User: The target is a PIN family toxin from a Bacteroidota toxin-antitoxin system.

Target sequence: MPHPGRLRLVVDTNIISYLLTSSFTSLVNGWRTGRFVVLFSEPQINELLDVLSRPRIRNRVPERIANTFITALRRNATRVETTSIVDVCRDKKDNFLLALAQDGLADLLITGDENLLVVERFGGTIILSPSEFTSAFN

Starting nanobody, numbered sequentially along the chain: EVQLVESGGGLVQAGGSLRLFCAASGFTVSDHAMAWLRQAPGKRREWVALIRRSGSAVYADSVKDRFTISRDNAKNTVSLQMNSLKPEDTAIYFCARSNPYGVDLWGQGTQVTVSS

Predicted starting complex, target first:
């Protein structure tokens, strides 16, 4: 069971650009205020910090938004060591997200990937699109 | 022409029930996630309920256990059964077609007014 009153989320790193260029306020506010625990592996955190430091990305994303997200990664990210081997999907990245969700005891996996969305549920983890998440957690 | 047309709105007393309907034309509802959203006066538009392509549903906490979204594939319609209505449910209700990131087709909306 998840921690009472706080949902544990895995967010597909492929939707990070969507989050950085749109108002995904229910997730971002919940993460900032501690309503949601957002889970990452150490490689994902390192990749995100590296990507967000690149001049090309910094030119496309408002500096305030990028800096806020970097701060949130450093302060609010919950790190999970992924040890499970998952072989449900053909794509290695999809299986890695499921392994992260399993090892992190995630309640939700947020992704735009239809290959993951058709799975709907993996163990105790419900797979939702950003739209579905917003519908549930306005 | 691709469109969504809502019906079934009206005035109802608190504690009452109402059923909204959404007729789709130009596309098949079961090929998409479909949703109801609402906008109360002075408030932002908010998600109410969503039905996945699989037929499973997702609800906002504020309406969970009171509202039911459903789909009739033969009639190409989506409906929203609203029970135990409260004054705070007063809003314009919109039928919507959803992709993973948001709404890509809106209906015109239908007014629901819940009197105390």
């Amino acid at each position: 069971m998840p921690h009472p009153g706080r949902l544990r989320l895995v967010v597909d790193t492929n939707i990070i650009s969507y989050l950085l260029t749109s108002s995904f306020t229910s997730l971002v506010n919940g993460w900032r205020t501690g309503r949601f625990v957002v889970l990452f592996s150490e490689p994902q955190i390192n990749e995100l910090l590296d990507v967000l430091s690149r001049p090309r990305i910094r030119n496309r994303v408002p500096e305030r938004i990028a800096n806020t997200f970097i701060t949130a990664l450093r302060r609010n990210a919950t790190r999970v060591e992924t040890t499970s081997i998952v072989d449900v999907c053909r794509d290695k990245k999809d299986n890695f997200l499921l392994a992260l969700a399993q090892d992190g005891l995630a309640d939700l996996l947020i992704t735009g990937d239809e290959n993951l969305l058709v799975v709907e549920r993996f163990g105790g983890t419900i797979i939702l699109s950003p739209s579905e998440f917003t519908s549930a957690f306005n | 022409e691709v469109q969504l047309v809502e019906s079934g709105g009206g005035l109802v007393q608190a504690g009452g029930s109402l059923r909204l309907f959404c007729a789709a034309s130009g596309f098949t509802v079961s090929d998409h996630a479909m949703a109801w959203l609402r906008q109360a006066p002075g408030k932002r538009r908010e998600w109410v309920a969503l039905i996945r392509r699989s037929g499973s549903a997702v609800y906002a906490d504020s309406v969970k256990d009171r509202f039911t979204i459903s789909r009739d594939n033969a009639k190409n319609t989506v409906s929203l059964q609203m029970n135990s209505l409260k004054p705070e449910d007063t809003a314009i209700y919109f039928c919507a077609r959803s992709n993973p990131y948001g709404v890509d087709l809106w209906g015109q909306g239908t007014q629901v007014t819940v009197s105390s």

Advisor: All structures and effects on binding described here are computed predictions, not measurements.

User: What does Ala33Arg do in the binder's CDR1?

Advisor: Predicted affinity is higher. Alanine makes no steady contact with the target, whereas arginine forms salt bridges with the target's Glu114 and Glu132 and also rests against Glu132. Its long side chain and broad, positively charged tip probably suit the gap between these acidic helix residues. This variant becomes the best design so far.

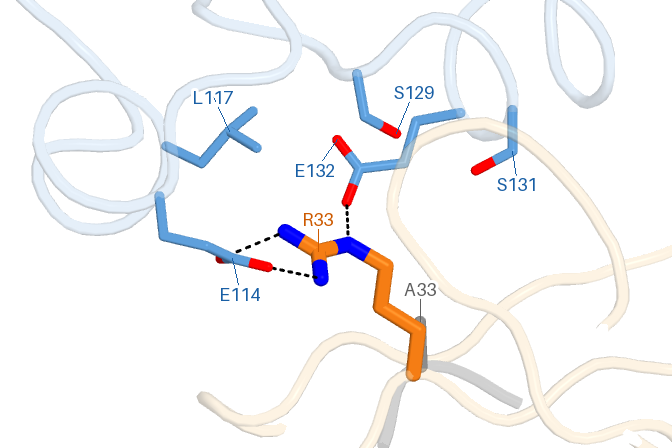
Ala33Arg, with the old side chain in gray, the new one in orange, and target residues, including Glu114 and Glu132, in blue. Each close-up shows one of several predicted models, with close polar atoms joined by dashes; the text follows the consensus of the predictions, so the two can differ.

User: What about His32Tyr, next door in CDR1?

Advisor: Predicted affinity is about the same. Neither histidine nor tyrosine makes a lasting contact with the target, so the change of ring seems to matter little to the interface. His32 stays.

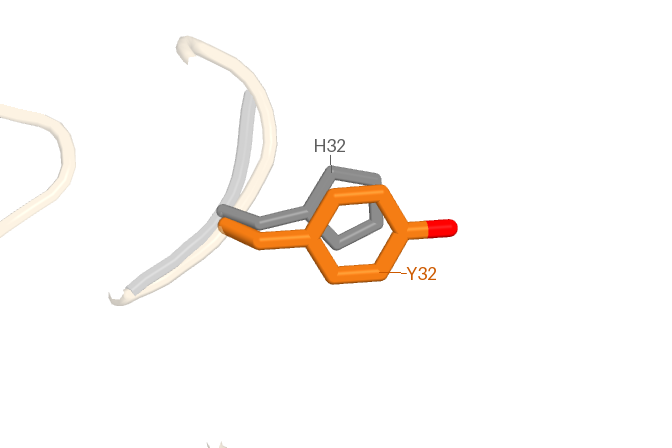
His32Tyr, with no target residue near enough to be drawn.

User: How does Ser98Val in CDR3 fare?

Advisor: It is predicted to stabilize the complex. Serine hydrogen-bonds to the target's Ser131, while valine gives up that bond and only grazes the residue. Elsewhere, the binder's Leu50 gains contact with the target's Ser135. These contacts do not clearly explain the improvement, though a branched, nonpolar side chain might help settle the base of CDR3. Val98 joins Arg33 in the best design so far.

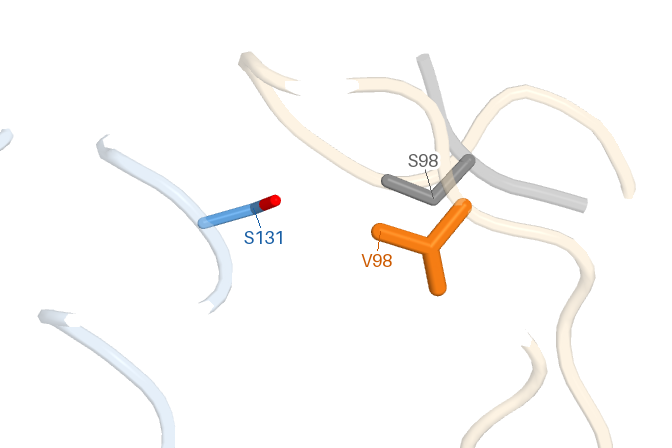
Ser98Val beside the target's Ser131.

User: What happens with Arg33Phe?

Advisor: This variant is expected to be a much weaker binder. Arginine pairs with the target's Glu114 and Glu132, but with phenylalanine no reliable binding arrangement emerges, so there are no new contacts to interpret. The likely trouble is that the swap removes the positive charge and puts a bulky, nonpolar ring beside acidic groups. Arg33 is kept.

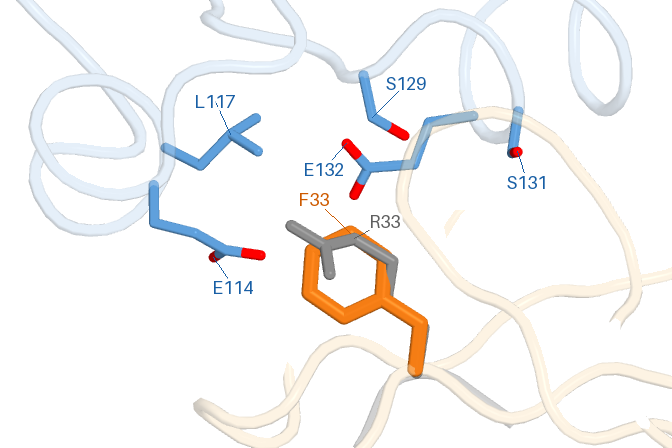
Arg33Phe with nearby target residues, including Glu114, Leu117 and Glu132.

User: And Arg33Lys?

Advisor: Predicted affinity is far lower. Lysine keeps the salt bridge and packing with the target's Glu132 and adds a hydrogen bond to Ser129, but it loses the bridge to Glu114. The binder's Arg53 also loses its own salt bridge to Glu114. Positive charge alone is evidently not enough: arginine's longer reach and wider guanidinium group may let it span glutamates that lysine's compact amine cannot. The swap is dropped.

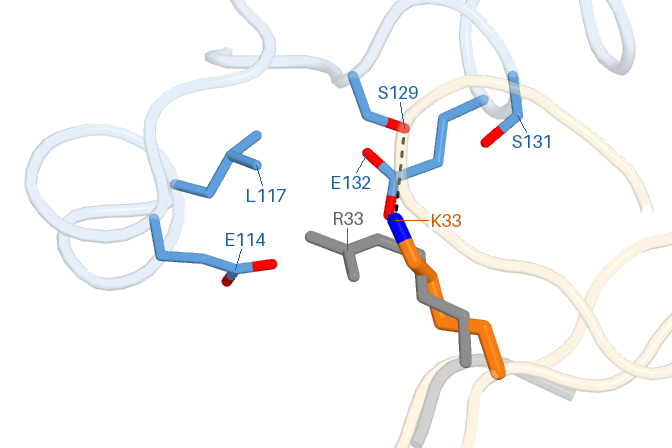
Arg33Lys among the target's Glu114, Ser129 and Glu132.

User: What is the effect of Asn99His in CDR3?

Advisor: The swap is predicted to destabilize the complex. Asparagine and histidine both hydrogen-bond to the target's Ser131 through their backbone, so the direct contact is unchanged. The binder's Leu50 does lose touch with the target's Ser135. That could reflect a small shift in how the binder sits, but the contacts leave the cause unclear. Asn99 remains.

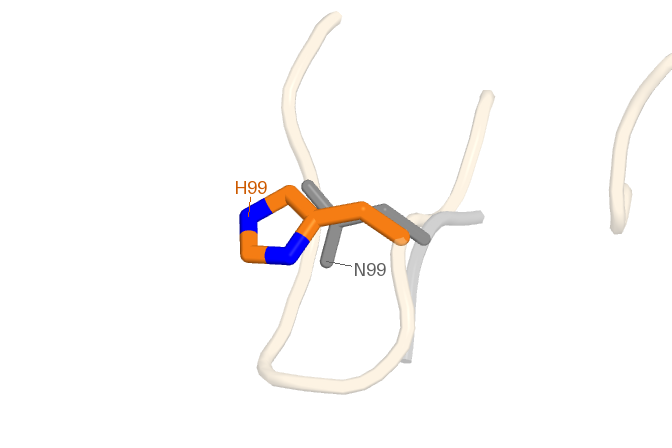
Asn99His, with no target residue close enough to appear.

User: What does Tyr101Val do, further along CDR3?

Advisor: It is expected to make a far weaker binder. Tyrosine lies against the target's Ile15, Tyr18, Gly112 and Pro130, a largely nonpolar patch that brings together distant parts of the sequence. With valine, the binder has no dependable placement on the target. Such a short side chain probably cannot cover the surface that the ring does. Tyr101 is retained.

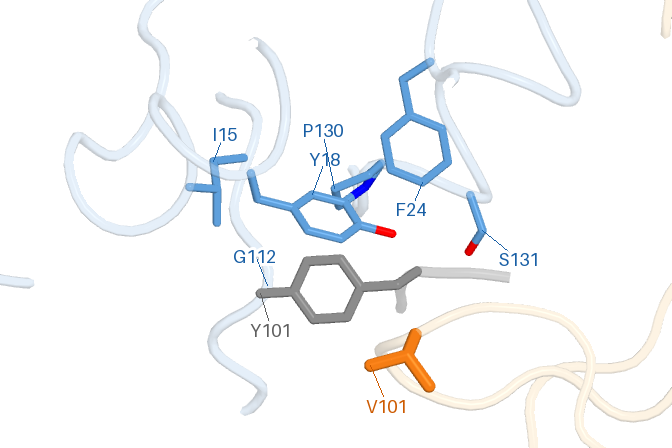
Tyr101Val, laid onto the earlier design's pose, with target residues including Ile15, Tyr18, Gly112 and Pro130.

User: How about Pro100Tyr in the same loop?

Advisor: Predicted affinity is much lower. Proline nestles against the target's Gly112 and Leu117, while its backbone hydrogen-bonds to Ser129 and Ser131. The tyrosine variant yields no trustworthy model of the complex. Proline's ring restricts the backbone and may hold it in position for those bonds, whereas tyrosine is both less constrained and much bulkier. Pro100 stays in place.

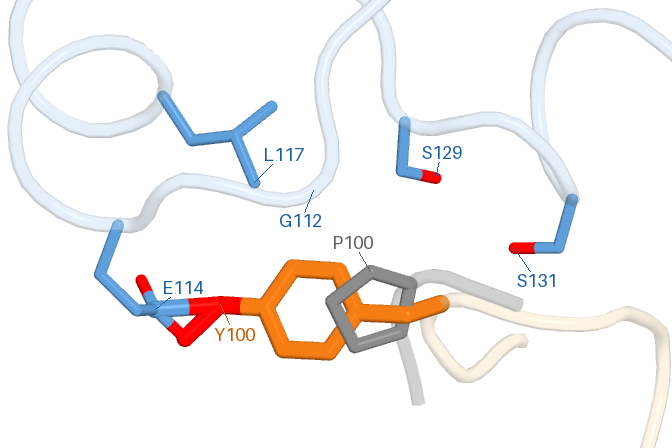
Pro100Tyr near the target's Gly112, Leu117, Ser129 and Ser131.

User: What comes of Ser54Asp in CDR2?

Advisor: It is predicted to destabilize the complex severely. Serine hydrogen-bonds to Glu120, in a target loop, and with aspartate the binding arrangement becomes uncertain. A hydroxyl can donate a hydrogen bond to glutamate, but a charged aspartate cannot, and would probably repel it. The best design so far keeps Ser54.

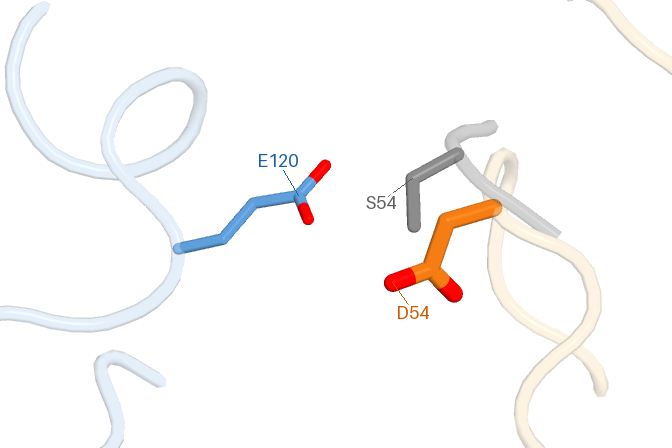
Ser54Asp next to the target's Glu120.

User: And Pro100Asp?

Advisor: A much weaker binder is expected. No convincing bound arrangement replaces proline's packing on the target's Gly112 and Leu117 and its backbone bonds to Ser129 and Ser131. Aspartate is far smaller than tyrosine, so bulk alone cannot account for both results. Losing proline's compact, rigid ring is a plausible shared cause, and a negative charge near the target's Glu114 may add to the cost. The swap is not kept.

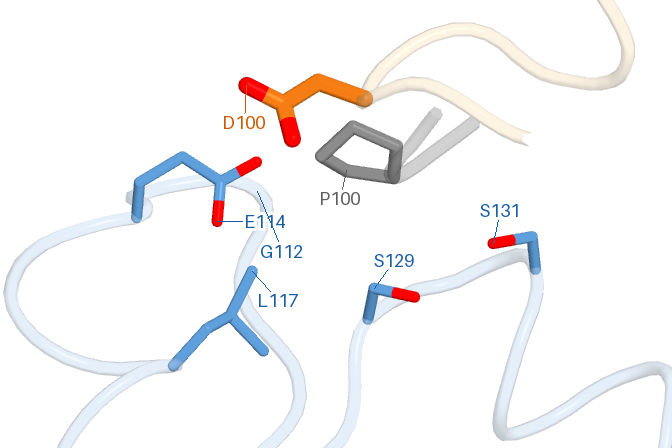
Pro100Asp, laid onto the earlier design's pose, with target residues including Gly112, Glu114 and Leu117.

User: What does Tyr101Trp give?

Advisor: Predicted affinity is lower. Like tyrosine, tryptophan rests on the target's Tyr18, Gly112 and Pro130, but it touches Ser17 in place of Ile15. The larger ring appears to sit differently, trading a hydrophobic partner for a polar one. It covers the patch well enough to keep a defined complex, unlike valine, but the design continues with tyrosine.

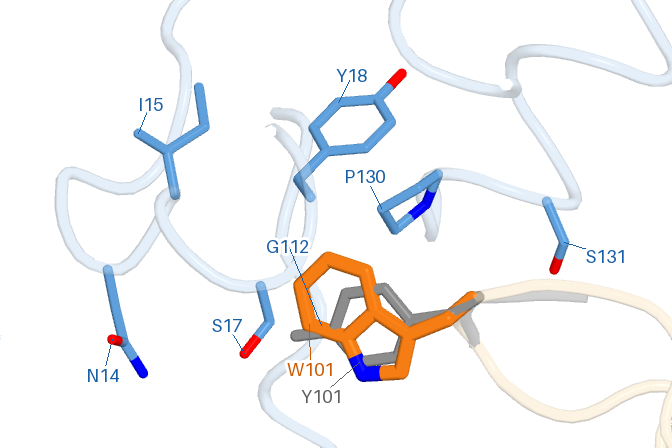
Tyr101Trp with target residues including Ile15, Ser17, Tyr18 and Pro130.

User: What happens with Arg33Ala, now that Val98 is present?

Advisor: The reversal is predicted to destabilize the complex. The salt bridges to the target's Glu114 and Glu132 disappear, and alanine makes no steady contact in their place. In CDR3, Tyr101 and Gly102 gain backbone hydrogen bonds to the target's Ser131, while Pro100 loses its bond to Ser129.

Arginine therefore seems to help with either serine or valine at position 98. Alanine costs less than phenylalanine or lysine, which suggests that a poorly fitting side chain disturbs this site more than an empty space does. Arg33 is retained.

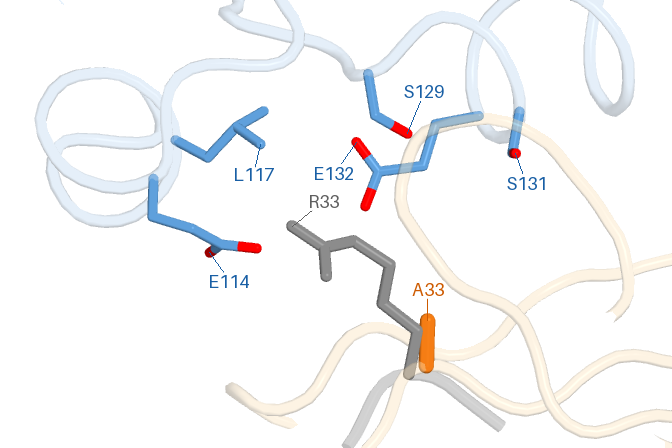
Arg33Ala with target residues including Glu114, Ser129 and Glu132.

User: How does Leu50Phe in CDR2 turn out?

Advisor: Predicted affinity is sharply lower. Leucine sits against Glu132 and Ser135 on the target's last helix. Phenylalanine keeps those contacts and adds Ser131, and the binder's Val58 picks up Glu132. However, the binder's Arg33 and Arg52 no longer pack against Glu132, and its framework residue Trp47 loses a backbone hydrogen bond to the target's Asn138. The ring probably crowds its neighbors, gaining contact at their expense. Leu50 stays.

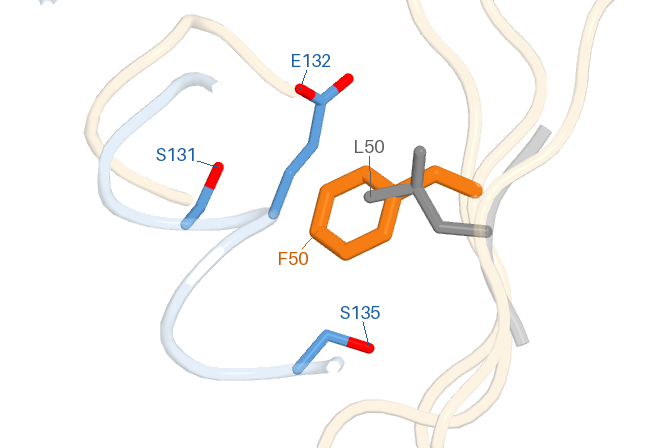
Leu50Phe against the target's Ser131, Glu132 and Ser135.

User: What about Tyr101Pro?

Advisor: This swap is predicted to destabilize the complex greatly. Tyrosine's contacts with the target's Ile15, Tyr18, Gly112 and Pro130 give way to a model too uncertain to interpret. Like valine, proline is probably too short to cover the patch, and it may also distort the loop by following directly after the binder's Pro100. It is not carried forward.

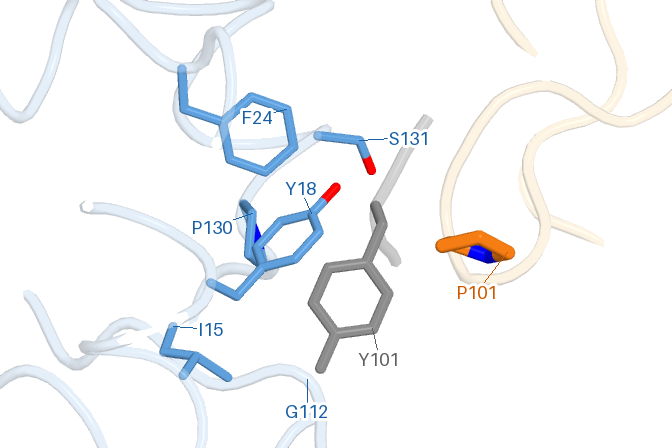
Tyr101Pro, laid onto the earlier design's pose, with target residues including Ile15, Tyr18 and Pro130.

User: What does Val58Ile do in CDR2?

Advisor: The variant is expected to be a stronger binder. Valine touches the target's Ser135 and Ala136, whereas isoleucine touches Glu132 and Ala136. The binder's Trp47 gains packing against the target's Asn138 and loses it against Ser131, and the binder's Tyr101 loses contact with the target's Gly112. With contacts both gained and lost, the cause is not certain, but the extra carbon may fit the helix surface more snugly. The best design so far now carries Arg33, Ile58 and Val98.

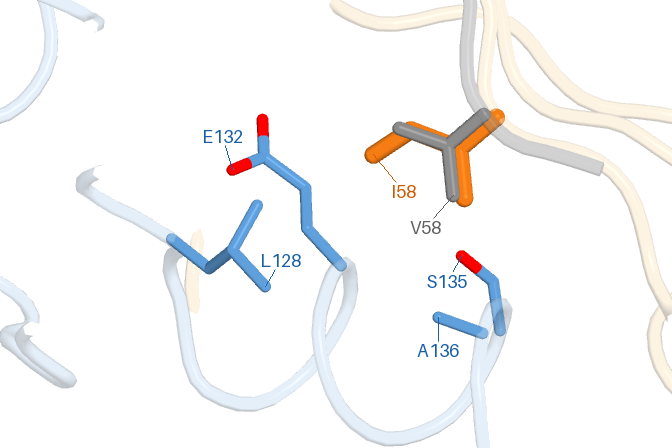
Val58Ile alongside the target's Glu132, Ser135 and Ala136.

User: And Tyr101Leu on that design?

Advisor: Predicted affinity is lower. Leucine keeps tyrosine's packing on the target's Tyr18 and Pro130 and the backbone hydrogen bond to Tyr18, but it misses Ile15. The binder's Trp47, Ile58 and Pro100 gain contact with the target's Ser131, Ser135 and Glu114, respectively, while its Ser56 loses a hydrogen bond to the target's Glu120.

Leucine and tryptophan each lose Ile15 and fare worse, though less so than valine or proline. That suggests the patch needs a sizable side chain, with tyrosine's shape fitting best. Tyr101 is kept.

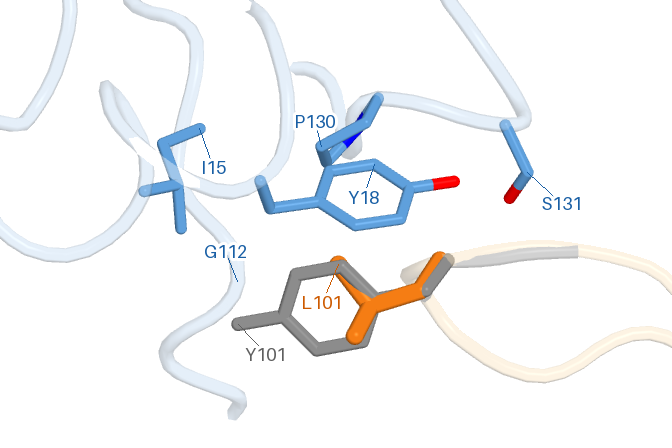
Tyr101Leu with target residues including Ile15, Tyr18 and Pro130.

User: What is the result of Arg52Tyr in CDR2?

Advisor: It is expected to give a much weaker binder. Arginine lies against the target's Glu120 and Glu132, forms a salt bridge with Glu132, and hydrogen-bonds to the backbone of Ile127 in a strand. With tyrosine, no credible bound arrangement is found. A rigid, neutral ring probably cannot replace a flexible side chain that offers both positive charge and hydrogen-bond donors. Arg52 remains.

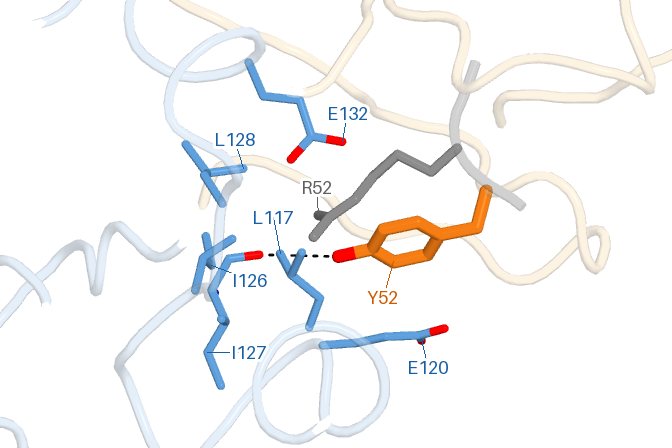
Arg52Tyr with target residues including Glu120, Ile127 and Glu132.

User: Which design is best overall?

Advisor: It is the one combining Ala33Arg, Val58Ile and Ser98Val. Its predicted affinity is far higher than the starting design's, and its interface is modelled with confidence.

Final sequence: EVQLVESGGGLVQAGGSLRLFCAASGFTVSDHRMAWLRQAPGKRREWVALIRRSGSAIYADSVKDRFTISRDNAKNTVSLQMNSLKPEDTAIYFCARVNPYGVDLWGQGTQVTVSS

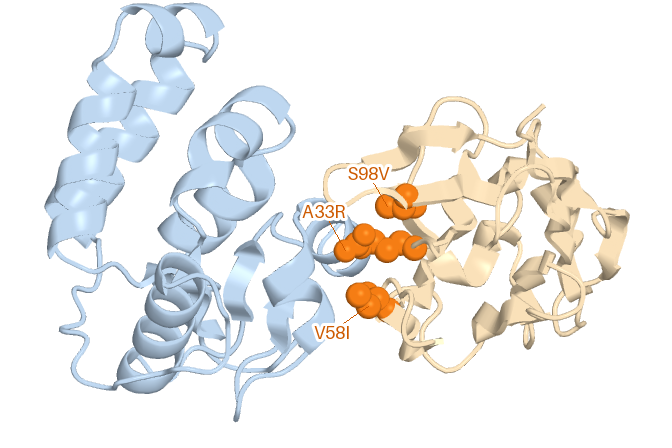
The whole final complex, with the target in pale blue, the binder in pale orange, and side chains that differ from the start as orange spheres.

User: What does this target want from a binder?

Advisor: The predictions favor positive charge and hydrogen-bond donors facing the target's Glu114, Glu120 and Glu132. On the binder, that means arginine specifically at 33, arginine at 52 and serine at 54. The binder's Arg53 and Ser56 also engage these glutamates, though neither is varied here.

Along the target's last helix, they favor aliphatic side chains of moderate size, Leu50 and Ile58, beside the framework's Trp47. In CDR3, they favor Val98 and Asn99, for reasons that remain unclear, then a rigid Pro100 whose backbone meets the target's Ser129 and Ser131, and Tyr101 to cover the target's Ile15, Tyr18 and Pro130.

They disfavor acidic residues near the target's glutamates, lysine at binder position 33, aromatic rings at 33, 50, 52 or 100, and above all short side chains among the replacements at 101. Across these variants, an added contact is no guarantee of higher predicted affinity, especially when neighboring residues lose theirs.